Redesigning a minibinder against a TrkA family protein

The surface this binder covers, on a TrkA family potassium uptake protein from Ignisphaera aggregans, is a largely hydrophobic patch of helices and loops, edged with polar and charged side chains. The binder is a helical miniprotein of 94 residues. Every structure and binding effect described here is a computational prediction, not a measurement.

Target sequence: MRVLVVGATDEALEIIRSLLNEGHEVVILDDNKSRIDKTVQELDIAAYMFSIVDLDTFQQAGIHKADIVLAMHPLDTINILVCSLAKHFNVPRIYAIVSSKESANILWKLGLASNVLIKSRALSKALTELVYNVKLIELDEEHYLAVVTIKEGSYFVGKKVGDAEDEGIKVIAILSSENTLVNPDKNYMIKHDDKIVFIVHKDKLESFIFKR

Starting binder, which serves as the first lead: MKKERKEELQKLAKFLKRELEEEIKENDFSDEEKEEYIKRHRKIFKLLVKLLSEFAKKENDEEFLKDLDEFAEKMDEFLDELEKKVKKRLKKRK

Predicted starting complex, target first:
């Protein structure tokens, strides 16, 4: 595949290495000379410098032949414009990383991107997983699938599955030392060292993780 | 609905103005740098309006085309106000 990446951030370089290892063609564009110079030193790929986003420079980089455009510039303004430009050239897959929910919503509602990642939201999820030793899968805009190992002092210790569900989660499975209980009985008493797989609203996740 | 596109465009305008103002503050631009930055963003906004207008024409969305003209005018007014402040300061230094 032919992949055009805008914004030579450290995150972009990680993705580019993976794409190159899989045998894809990758071209990078940026308006920051320091980031471009770093990229050229670390990777053997075509890099283009732009002062403004314009049709001529992006066509020289091959946007009209791209299978994928990744808009990863630090500024949301640039990423929105890049997505708009990729749409103009009928690029089949357009992805953006943005800093704000407003930018993500605009890209989605105007149909300018195939998918959008909100950087602060992704970082917040990763830090939550690290700090609280939980695994999270985003199911939709409002819900996580969570996997938590129950420790002494947890909200869950001494509660029945049914009691936890009445407080706003859906328990999918419990992994005890002896058994895996799929769709556990509502009367099951949650114990220390159980792993619980459950669905929870994002706004309520902290209540079920931090409660002591 | 076409009313929803107008509202999203208004949100976009508000966000882009804020992002531009914050970038100027965070980089502590000189007056000359501010003038160049404003000029560059005027070109960016013009290209964005052009591309969105082409999209609207393909969809036969005349109301969105009208909204894009209003968006362009508001963004130009914003940039004109910023540019006036910078030019006033440059004149005082001379």
């Amino acid at each position: 595949m032919r992949v055009l990446v805008v914004g030579a951030t450290d995150e972009a370089l990680e993705i580019i290495r993976s794409l190159l290892n899989e045998g894809h063609e990758v071209v990078i564009l940026d308006d920051n000379k320091s980031r471009i110079d770093k990229t050229v030193q670390e990777l053997d790929i075509a890099a283009y410098m732009f002062s403004i986003v314009d049709l001529d420079t992006f066509q020289q980089a091959g946007i009209h032949k791209a299978d994928i455009v990744l808009a990863m510039h630090p500024l949301d303004t640039i990423n929105i414009l890049v997505c708009s430009l990729a749409k103009h050239f009928n690029v089949p897959r357009i992805y953006a990383i943005v800093s704000s929910k407003e930018s993500a919503n605009i890209l989605w509602k105007l149909g300018l991107a195939s998918n959008v990642l909100i950087k602060s939201r992704a970082l917040s999820k990763a830090l939550t997983e690290l700090v609280y030793n939980v695994k999270l899968i985003e199911l939709d805009e409002e819900h996580y699938l969570a996997v938590v190992t129950i420790k002494e002092g947890s909200y869950f210790v001494g509660k029945k599955v049914g009691d936890a569900e009445d407080e706003g989660i859906k328990v999918i499975a419990i992994l005890s030392s002896e058994n895996t209980l799929v769709n556990p009985d509502k009367n099951y008493m949650i114990k220390h060292d159980d792993k619980i797989v459950f669905i929870v609203h994002k706004d309520k996740l902290e209540s079920f993780i931090f409660k002591r | 609905m076409k009313k929803e596109r107008k509202e999203e465009l208004q949100k976009l305008a508000k966000f882009l103005k804020r992002e531009l103002e914050e970038e100027i503050k965070e980089n502590d631009f000189s007056d000359e740098e501010k003038e160049e930055y404003i000029k560059r963003h005027r070109k960016i906004f013009k290209l964005l309006v052009k591309l969105l207008s082409e999209f609207a024409k393909k969809e036969n969305d005349e109301e969105f085309l009208k909204d894009l003209d209003e968006f362009a005018e508001k963004m130009d007014e914003f940039l004109d106000e910023l540019e006036k402040k910078v030019k006033k300061r440059l004149k005082k230094r001379k």

1. Tighter or looser binding after K43L and K58R? Tighter, the prediction says. In the binder's second helix, Leu43 rests on the target's Ile52 as the lysine did, but without a charge. Arg58 hydrogen-bonds to the target's His88, where Lys58 had no steady partner. Either could account for the gain, and both enter the current lead.

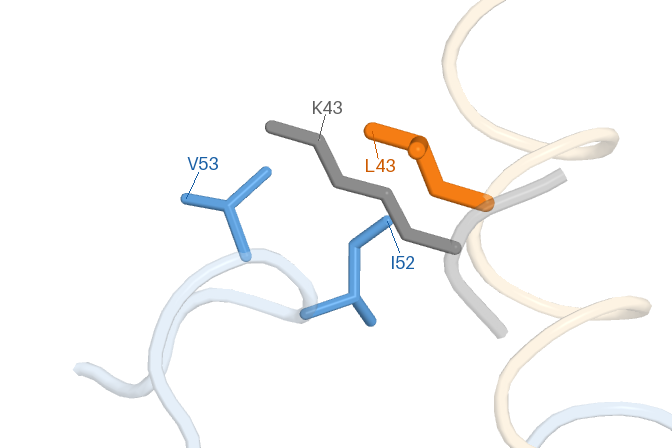
K43L beside Ile52 and Val53, with the old side chain gray, the new one orange and target residues blue. Here and below, any dashes link polar atoms that lie close in one sampled model; the text follows the consensus of the predictions, so the two can differ.

2. Do E23D and R40W make this a weaker binder? Yes, it is predicted to be weaker. The shorter Asp23, in the first helix, loses the glutamate's contact with the target's Leu75. Trp40, in the second, lies against the target's Ile52 and Ile78 but gives up the arginine's salt bridge to Asp31. The new packing apparently cannot cover the losses, and the lead stays.

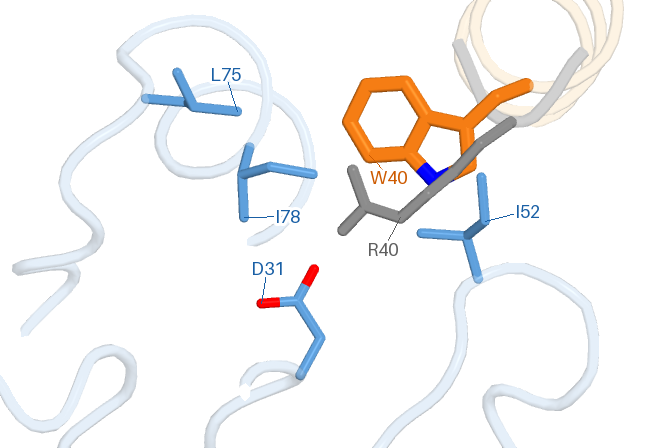
R40W with the target's Asp31, Ile52, Leu75 and Ile78.

3. Does L12I do anything to binding at all? Yes, it greatly weakens predicted binding. Leu12, in the first helix, fits against the target's Ile80 and Ile106, whereas the isoleucine design cannot be placed with confidence. Isoleucine is just as large but branches nearer the backbone, so shape probably matters here. Leu12 stays.

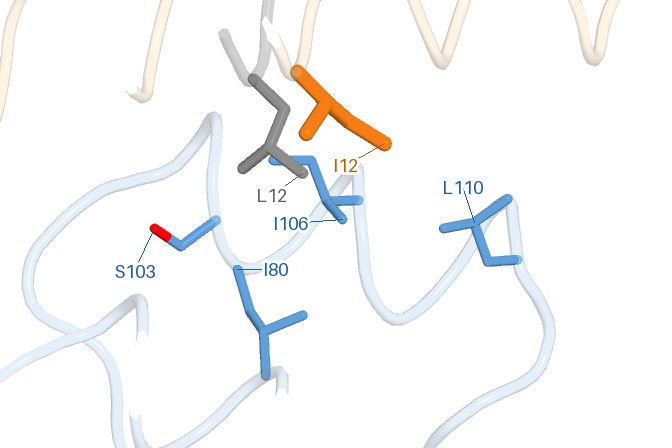
L12I with the target's Ile80, Ser103, Ile106 and Leu110.

4. Do E19K and L52V improve binding, or are they a liability? They are a severe liability in the model, and are dropped. No reliable complex emerges. The binder's Glu19 hydrogen-bonds to the backbone of the target's Asp76 and Thr77 and to the Thr77 side chain. Lysine might seem a better neighbor for Asp76, but it cannot accept hydrogen bonds. The binder's Leu52 only grazes the target, though shortening it may contribute.

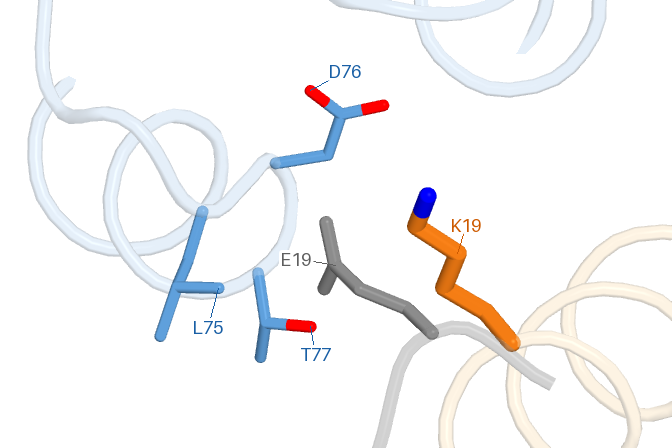
E19K with the target's Leu75, Asp76 and Thr77.

5. Would you say E19Y hurts or helps? It hurts predicted binding. Tyr19 lies against the target's Asp76 and Thr77 and keeps a hydrogen bond to the Asp76 backbone, but loses the glutamate's bonds to Thr77. Those bonds seem worth more than relief from having like charges close together. The lead keeps Glu19.

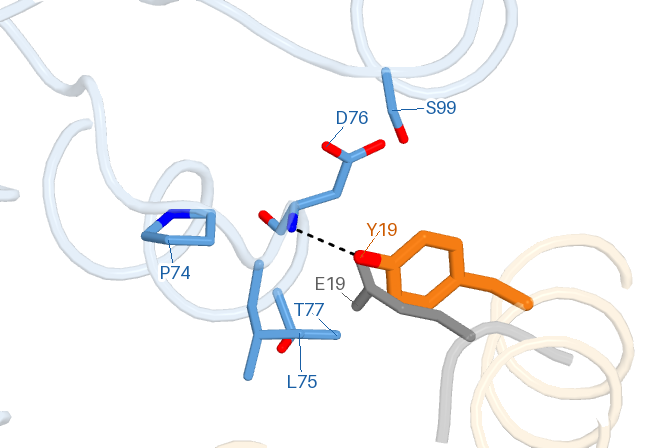
E19Y among the target's Pro74, Leu75, Asp76, Thr77 and Ser99.

6. Is the F55Q design a stronger binder than the current lead, or a weaker one? A stronger one, as computed. Phe55, in the second helix, sits on the target's Leu110 and Leu112, while glutamine lies against Lys87 instead. The binder's Glu8 and Phe15 also pick up contacts. Removing a bulky ring may let the helices settle better, though the contacts alone do not establish why. This becomes the lead.

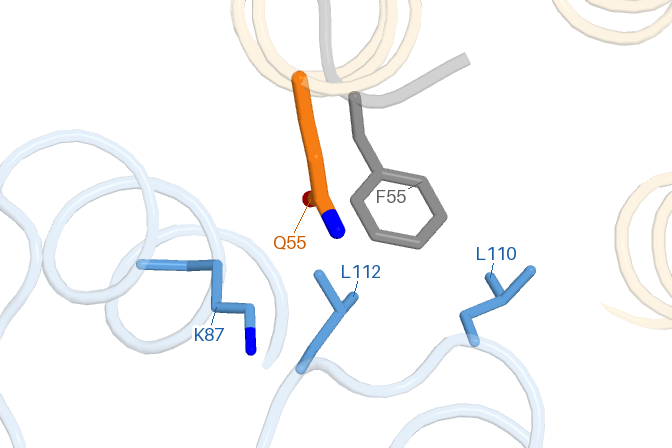
F55Q with the target's Lys87, Leu110 and Leu112.

7. Tighter or looser after E4M and L48A? Far looser, by prediction, with no dependable placement on the target. The binder's Glu4 only brushes the target's Lys109, but Leu48, in the second helix, covers Ile80 and Leu81. Alanine would leave a hollow there, making it the likelier cause. Neither mutation is kept.

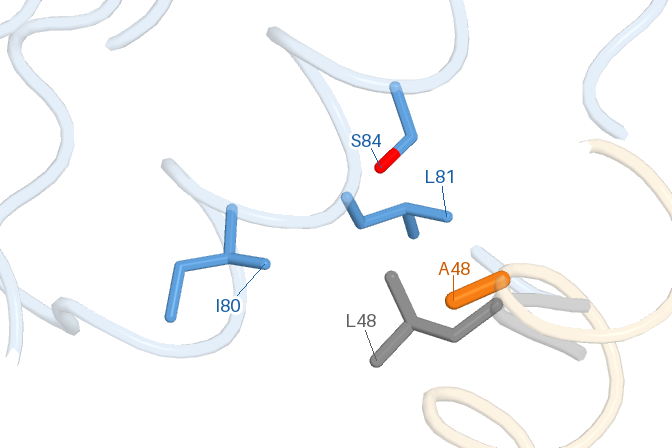
L48A with the target's Ile80, Leu81 and Ser84.

8. Might K11A and F15V, both in the first helix, weaken the binder? No, they are predicted to strengthen it. Ala11 settles on the target's Ile106, which the lysine hardly reached. Val15 keeps the phenylalanine's contacts with Glu102 and Ile106 while leaving Asp76, Ile80 and Ser103. Elsewhere, the binder's Gln55 gains a hydrogen bond to the target's Leu110 backbone, and Arg58 loses its bond to His88. Smaller side chains may allow a closer fit, and the pair joins the lead.

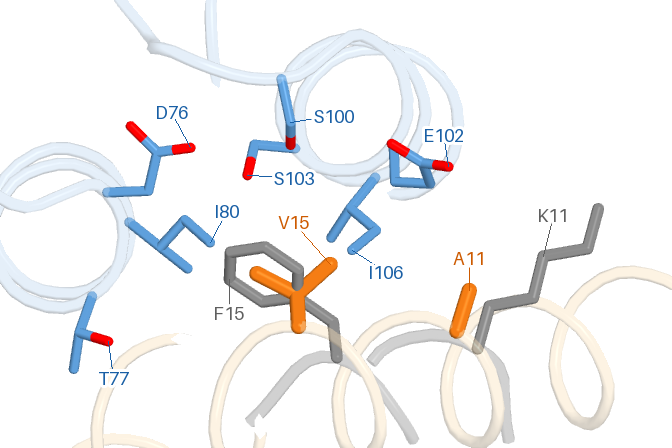
F15V and K11A near the target's Asp76, Ile80, Glu102, Ser103 and Ile106.

9. Does L51W change binding at all? Yes, predicted binding falls sharply. Leu51, in the second helix, nestles among the target's Ser84, Leu85 and His88. Tryptophan trades His88 for Leu81, and the binder's Gln55 loses its hydrogen bond to Leu110. The large ring probably disturbs the fit, so Leu51 stays.

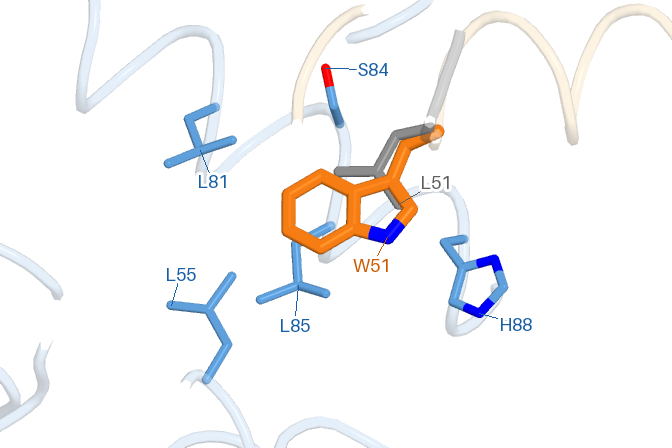
L51W with the target's Leu55, Leu81, Ser84, Leu85 and His88.

10. Are L48K and L51N an improvement or a liability? A major predicted liability, leaving no trustworthy complex. These binder leucines cover the target helix from Ile80 to His88. Burying a charge and an amide against its hydrophobic side chains would mean stripping away their water for little return. The two effects cannot be separated, and both mutations are discarded.

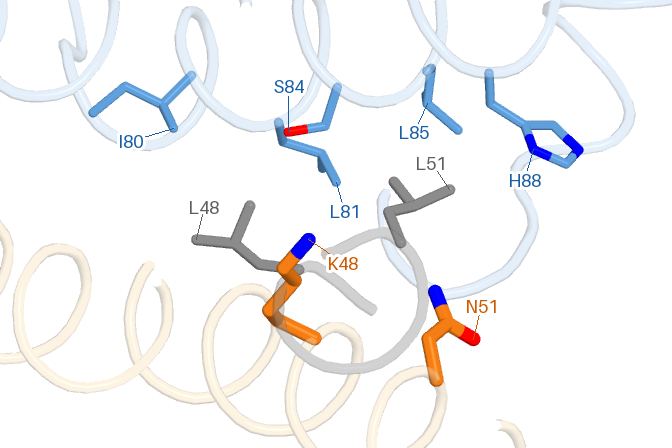
L48K and L51N with the target's Ile80, Leu81, Ser84, Leu85 and His88.

11. Do E23Q and R40F hurt or help? They hurt, according to the model. Gln23 preserves the contact with the target's Leu75. Phe40 still touches the target's Ile52 but cannot pair with Asp31. Both designs that put an aromatic ring here fare worse, which points toward the salt bridge, although each carries a second mutation. The lead is unchanged.

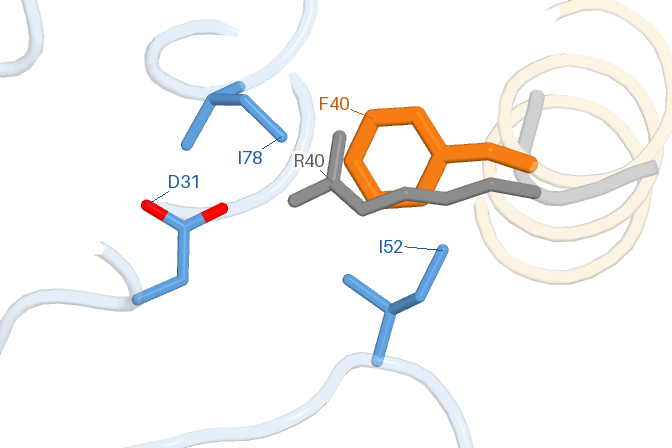
R40F with the target's Asp31, Ile52 and Ile78.

12. Which describes the design with E19I and E54H, stronger than the lead or weaker? Much weaker, as modelled. His54, in the second helix, maintains the glutamate's hydrogen bond to the target's His88 and also leans against it. Ile19 touches the target's Thr77 but has no side-chain group for hydrogen bonding, and the binder's Ala11, Leu12 and Leu16 all lose contacts. Position 19 is the likelier cause, and the pair is set aside.

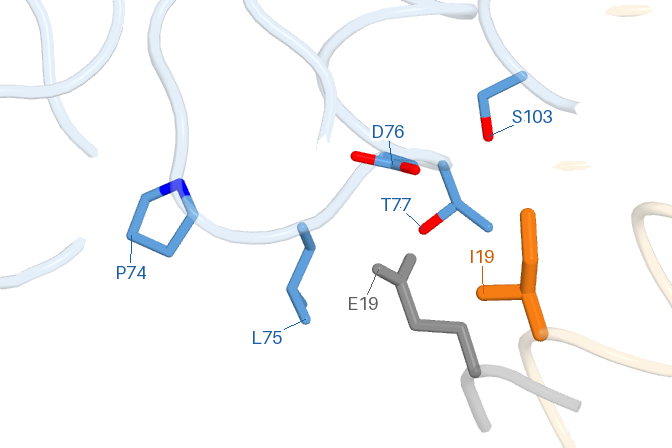
E19I with the target's Pro74, Leu75, Asp76, Thr77 and Ser103.

13. Tighter or looser with V15S and E19H? Much looser, the model predicts. Ser15 stays by the target's Glu102 but lets go of Ile106, and His19 finds no lasting partner in place of Asp76 and Thr77. The first helix seems to lose both a hydrophobic and a polar hold. Neither mutation carries forward.

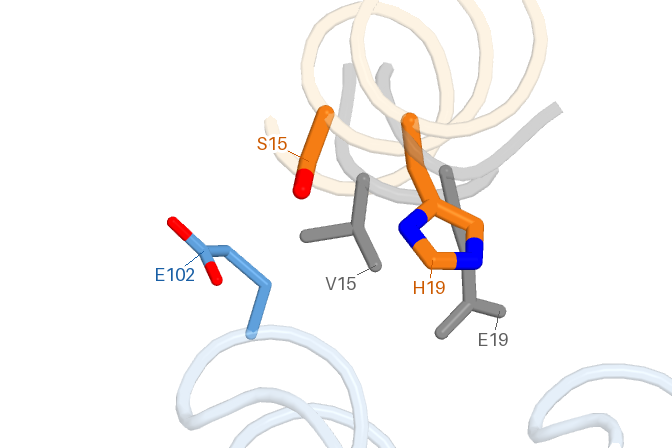
E19H and V15S near the target's Glu102, with the old binder laid onto the new pose.

14. Do E23Q and I44V make for a weaker binder? No, it is predicted to be about equivalent. Gln23 again touches the target's Leu75, and Val44, in the second helix, keeps the target's Ile52 while losing Ile78. That E23Q is tolerated here suggests R40F caused the drop in design 11. With no gain, the lead stands.

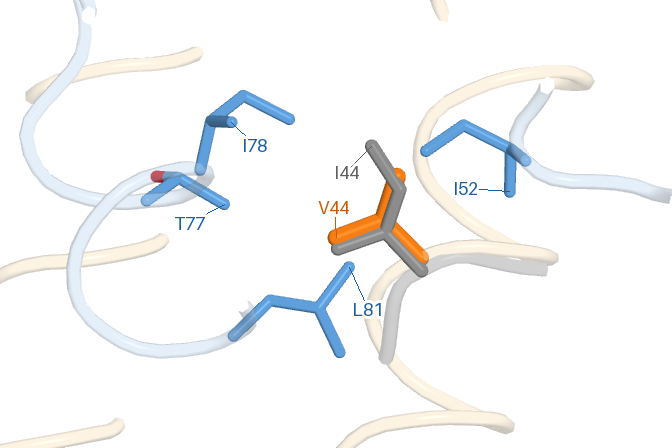
I44V with the target's Ile52, Thr77, Ile78 and Leu81.

15. Do R18P and L52P have any effect on binding? Yes, they are predicted to weaken it greatly, and the binder finds no convincing position. Its Arg18 only skims the target's Glu102, while its Leu52 rests on Leu112. Proline lacks the backbone hydrogen a helix needs, so these mutations probably distort both interface helices. They are not kept.

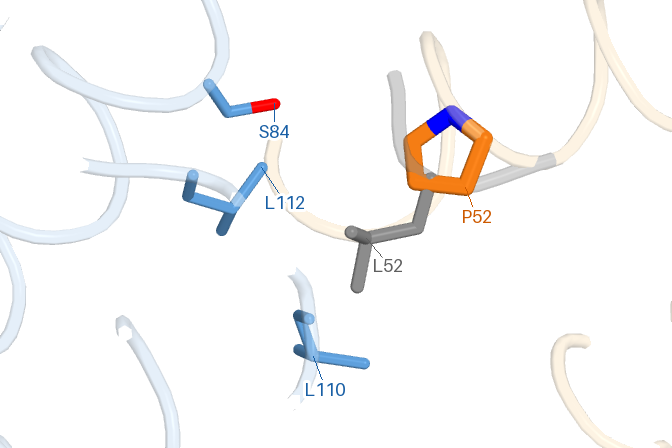
L52P with the target's Ser84, Leu110 and Leu112.

16. Do E19P and L43F improve binding, or set it back? They set predicted binding far back. Phe43 makes contact with the target's Val53, which the leucine scarcely touched. Pro19, however, loses the glutamate's whole hold on the target's Leu75, Asp76 and Thr77, and may also bend the first helix. The lead remains as it was.

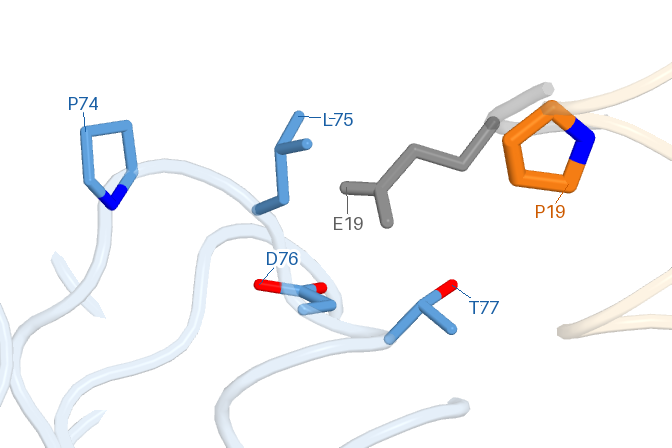
E19P with the target's Pro74, Leu75, Asp76 and Thr77.

17. Would E4M and E8D hurt or help? Neither, in the prediction. Near the start of the first helix, Met4 reaches the target's Leu110, while the shorter Asp8 leaves Leu110 and keeps Lys109. The binder's Gln55 also loses its hydrogen bond. Gains and losses may cancel, and the lead is retained. The tolerance of E4M adds to the case against L48A in design 7.

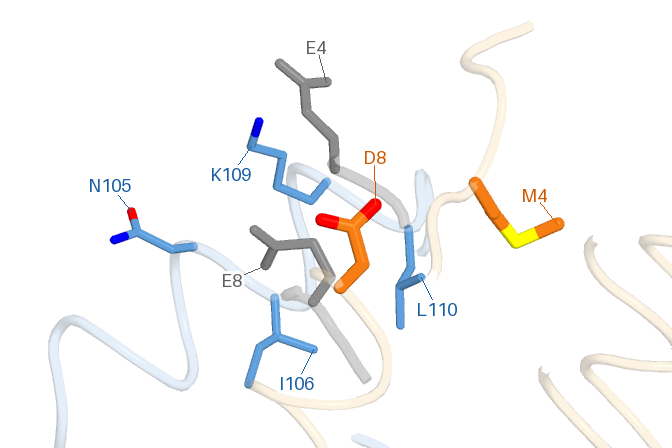
E8D and E4M with the target's Asn105, Ile106, Lys109 and Leu110.

18. Is the design with A11M and V15L stronger or weaker than the current lead? Neither; it is expected to bind about equally. Both larger side chains stay on the target's Ile106, with Met11 adding Glu102 and Leu15 adding Ser103. More contact brings no evident benefit, so Ala11 and Val15 remain.

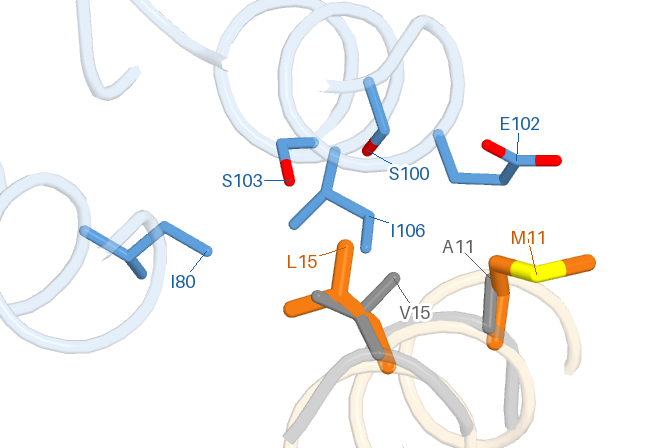
V15L and A11M with the target's Ile80, Ser100, Glu102, Ser103 and Ile106.

The best design overall is design 8, carrying K11A, F15V, K43L, F55Q and K58R. It is predicted to bind far better than the starting binder, with a confidently modelled interface.

Final sequence: MKKERKEELQALAKVLKRELEEEIKENDFSDEEKEEYIKRHRLIFKLLVKLLSEQAKRENDEEFLKDLDEFAEKMDEFLDELEKKVKKRLKKRK

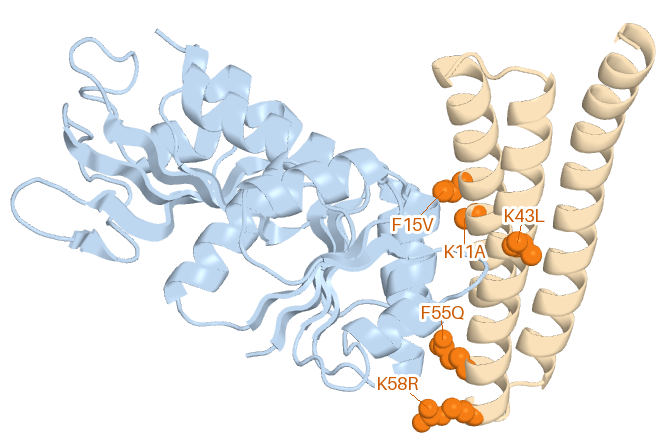
The final complex, with the target pale blue, the binder pale orange and side chains that differ from the start as orange spheres.

The predictions favor a well-fitted hydrophobic center: binder leucines at 12, against the target's Ile80 and Ile106; at 48, against Ile80 and Leu81; and at 51, against Ser84, Leu85 and His88. Around it, they favor Glu19 hydrogen-bonding to the target's Asp76 and Thr77, despite the like charge, and probably Arg40 pairing with Asp31. Aliphatic side chains suit binder positions 11 and 15, and glutamine does better than phenylalanine at 55. Positions 4, 8, 23 and 44 appear to allow some variation.

The predictions argue against replacing Glu19, putting isoleucine at 12 or crowding 51 with tryptophan. From paired mutations, they also suggest avoiding small or polar side chains in the hydrophobic center and prolines within the interface helices.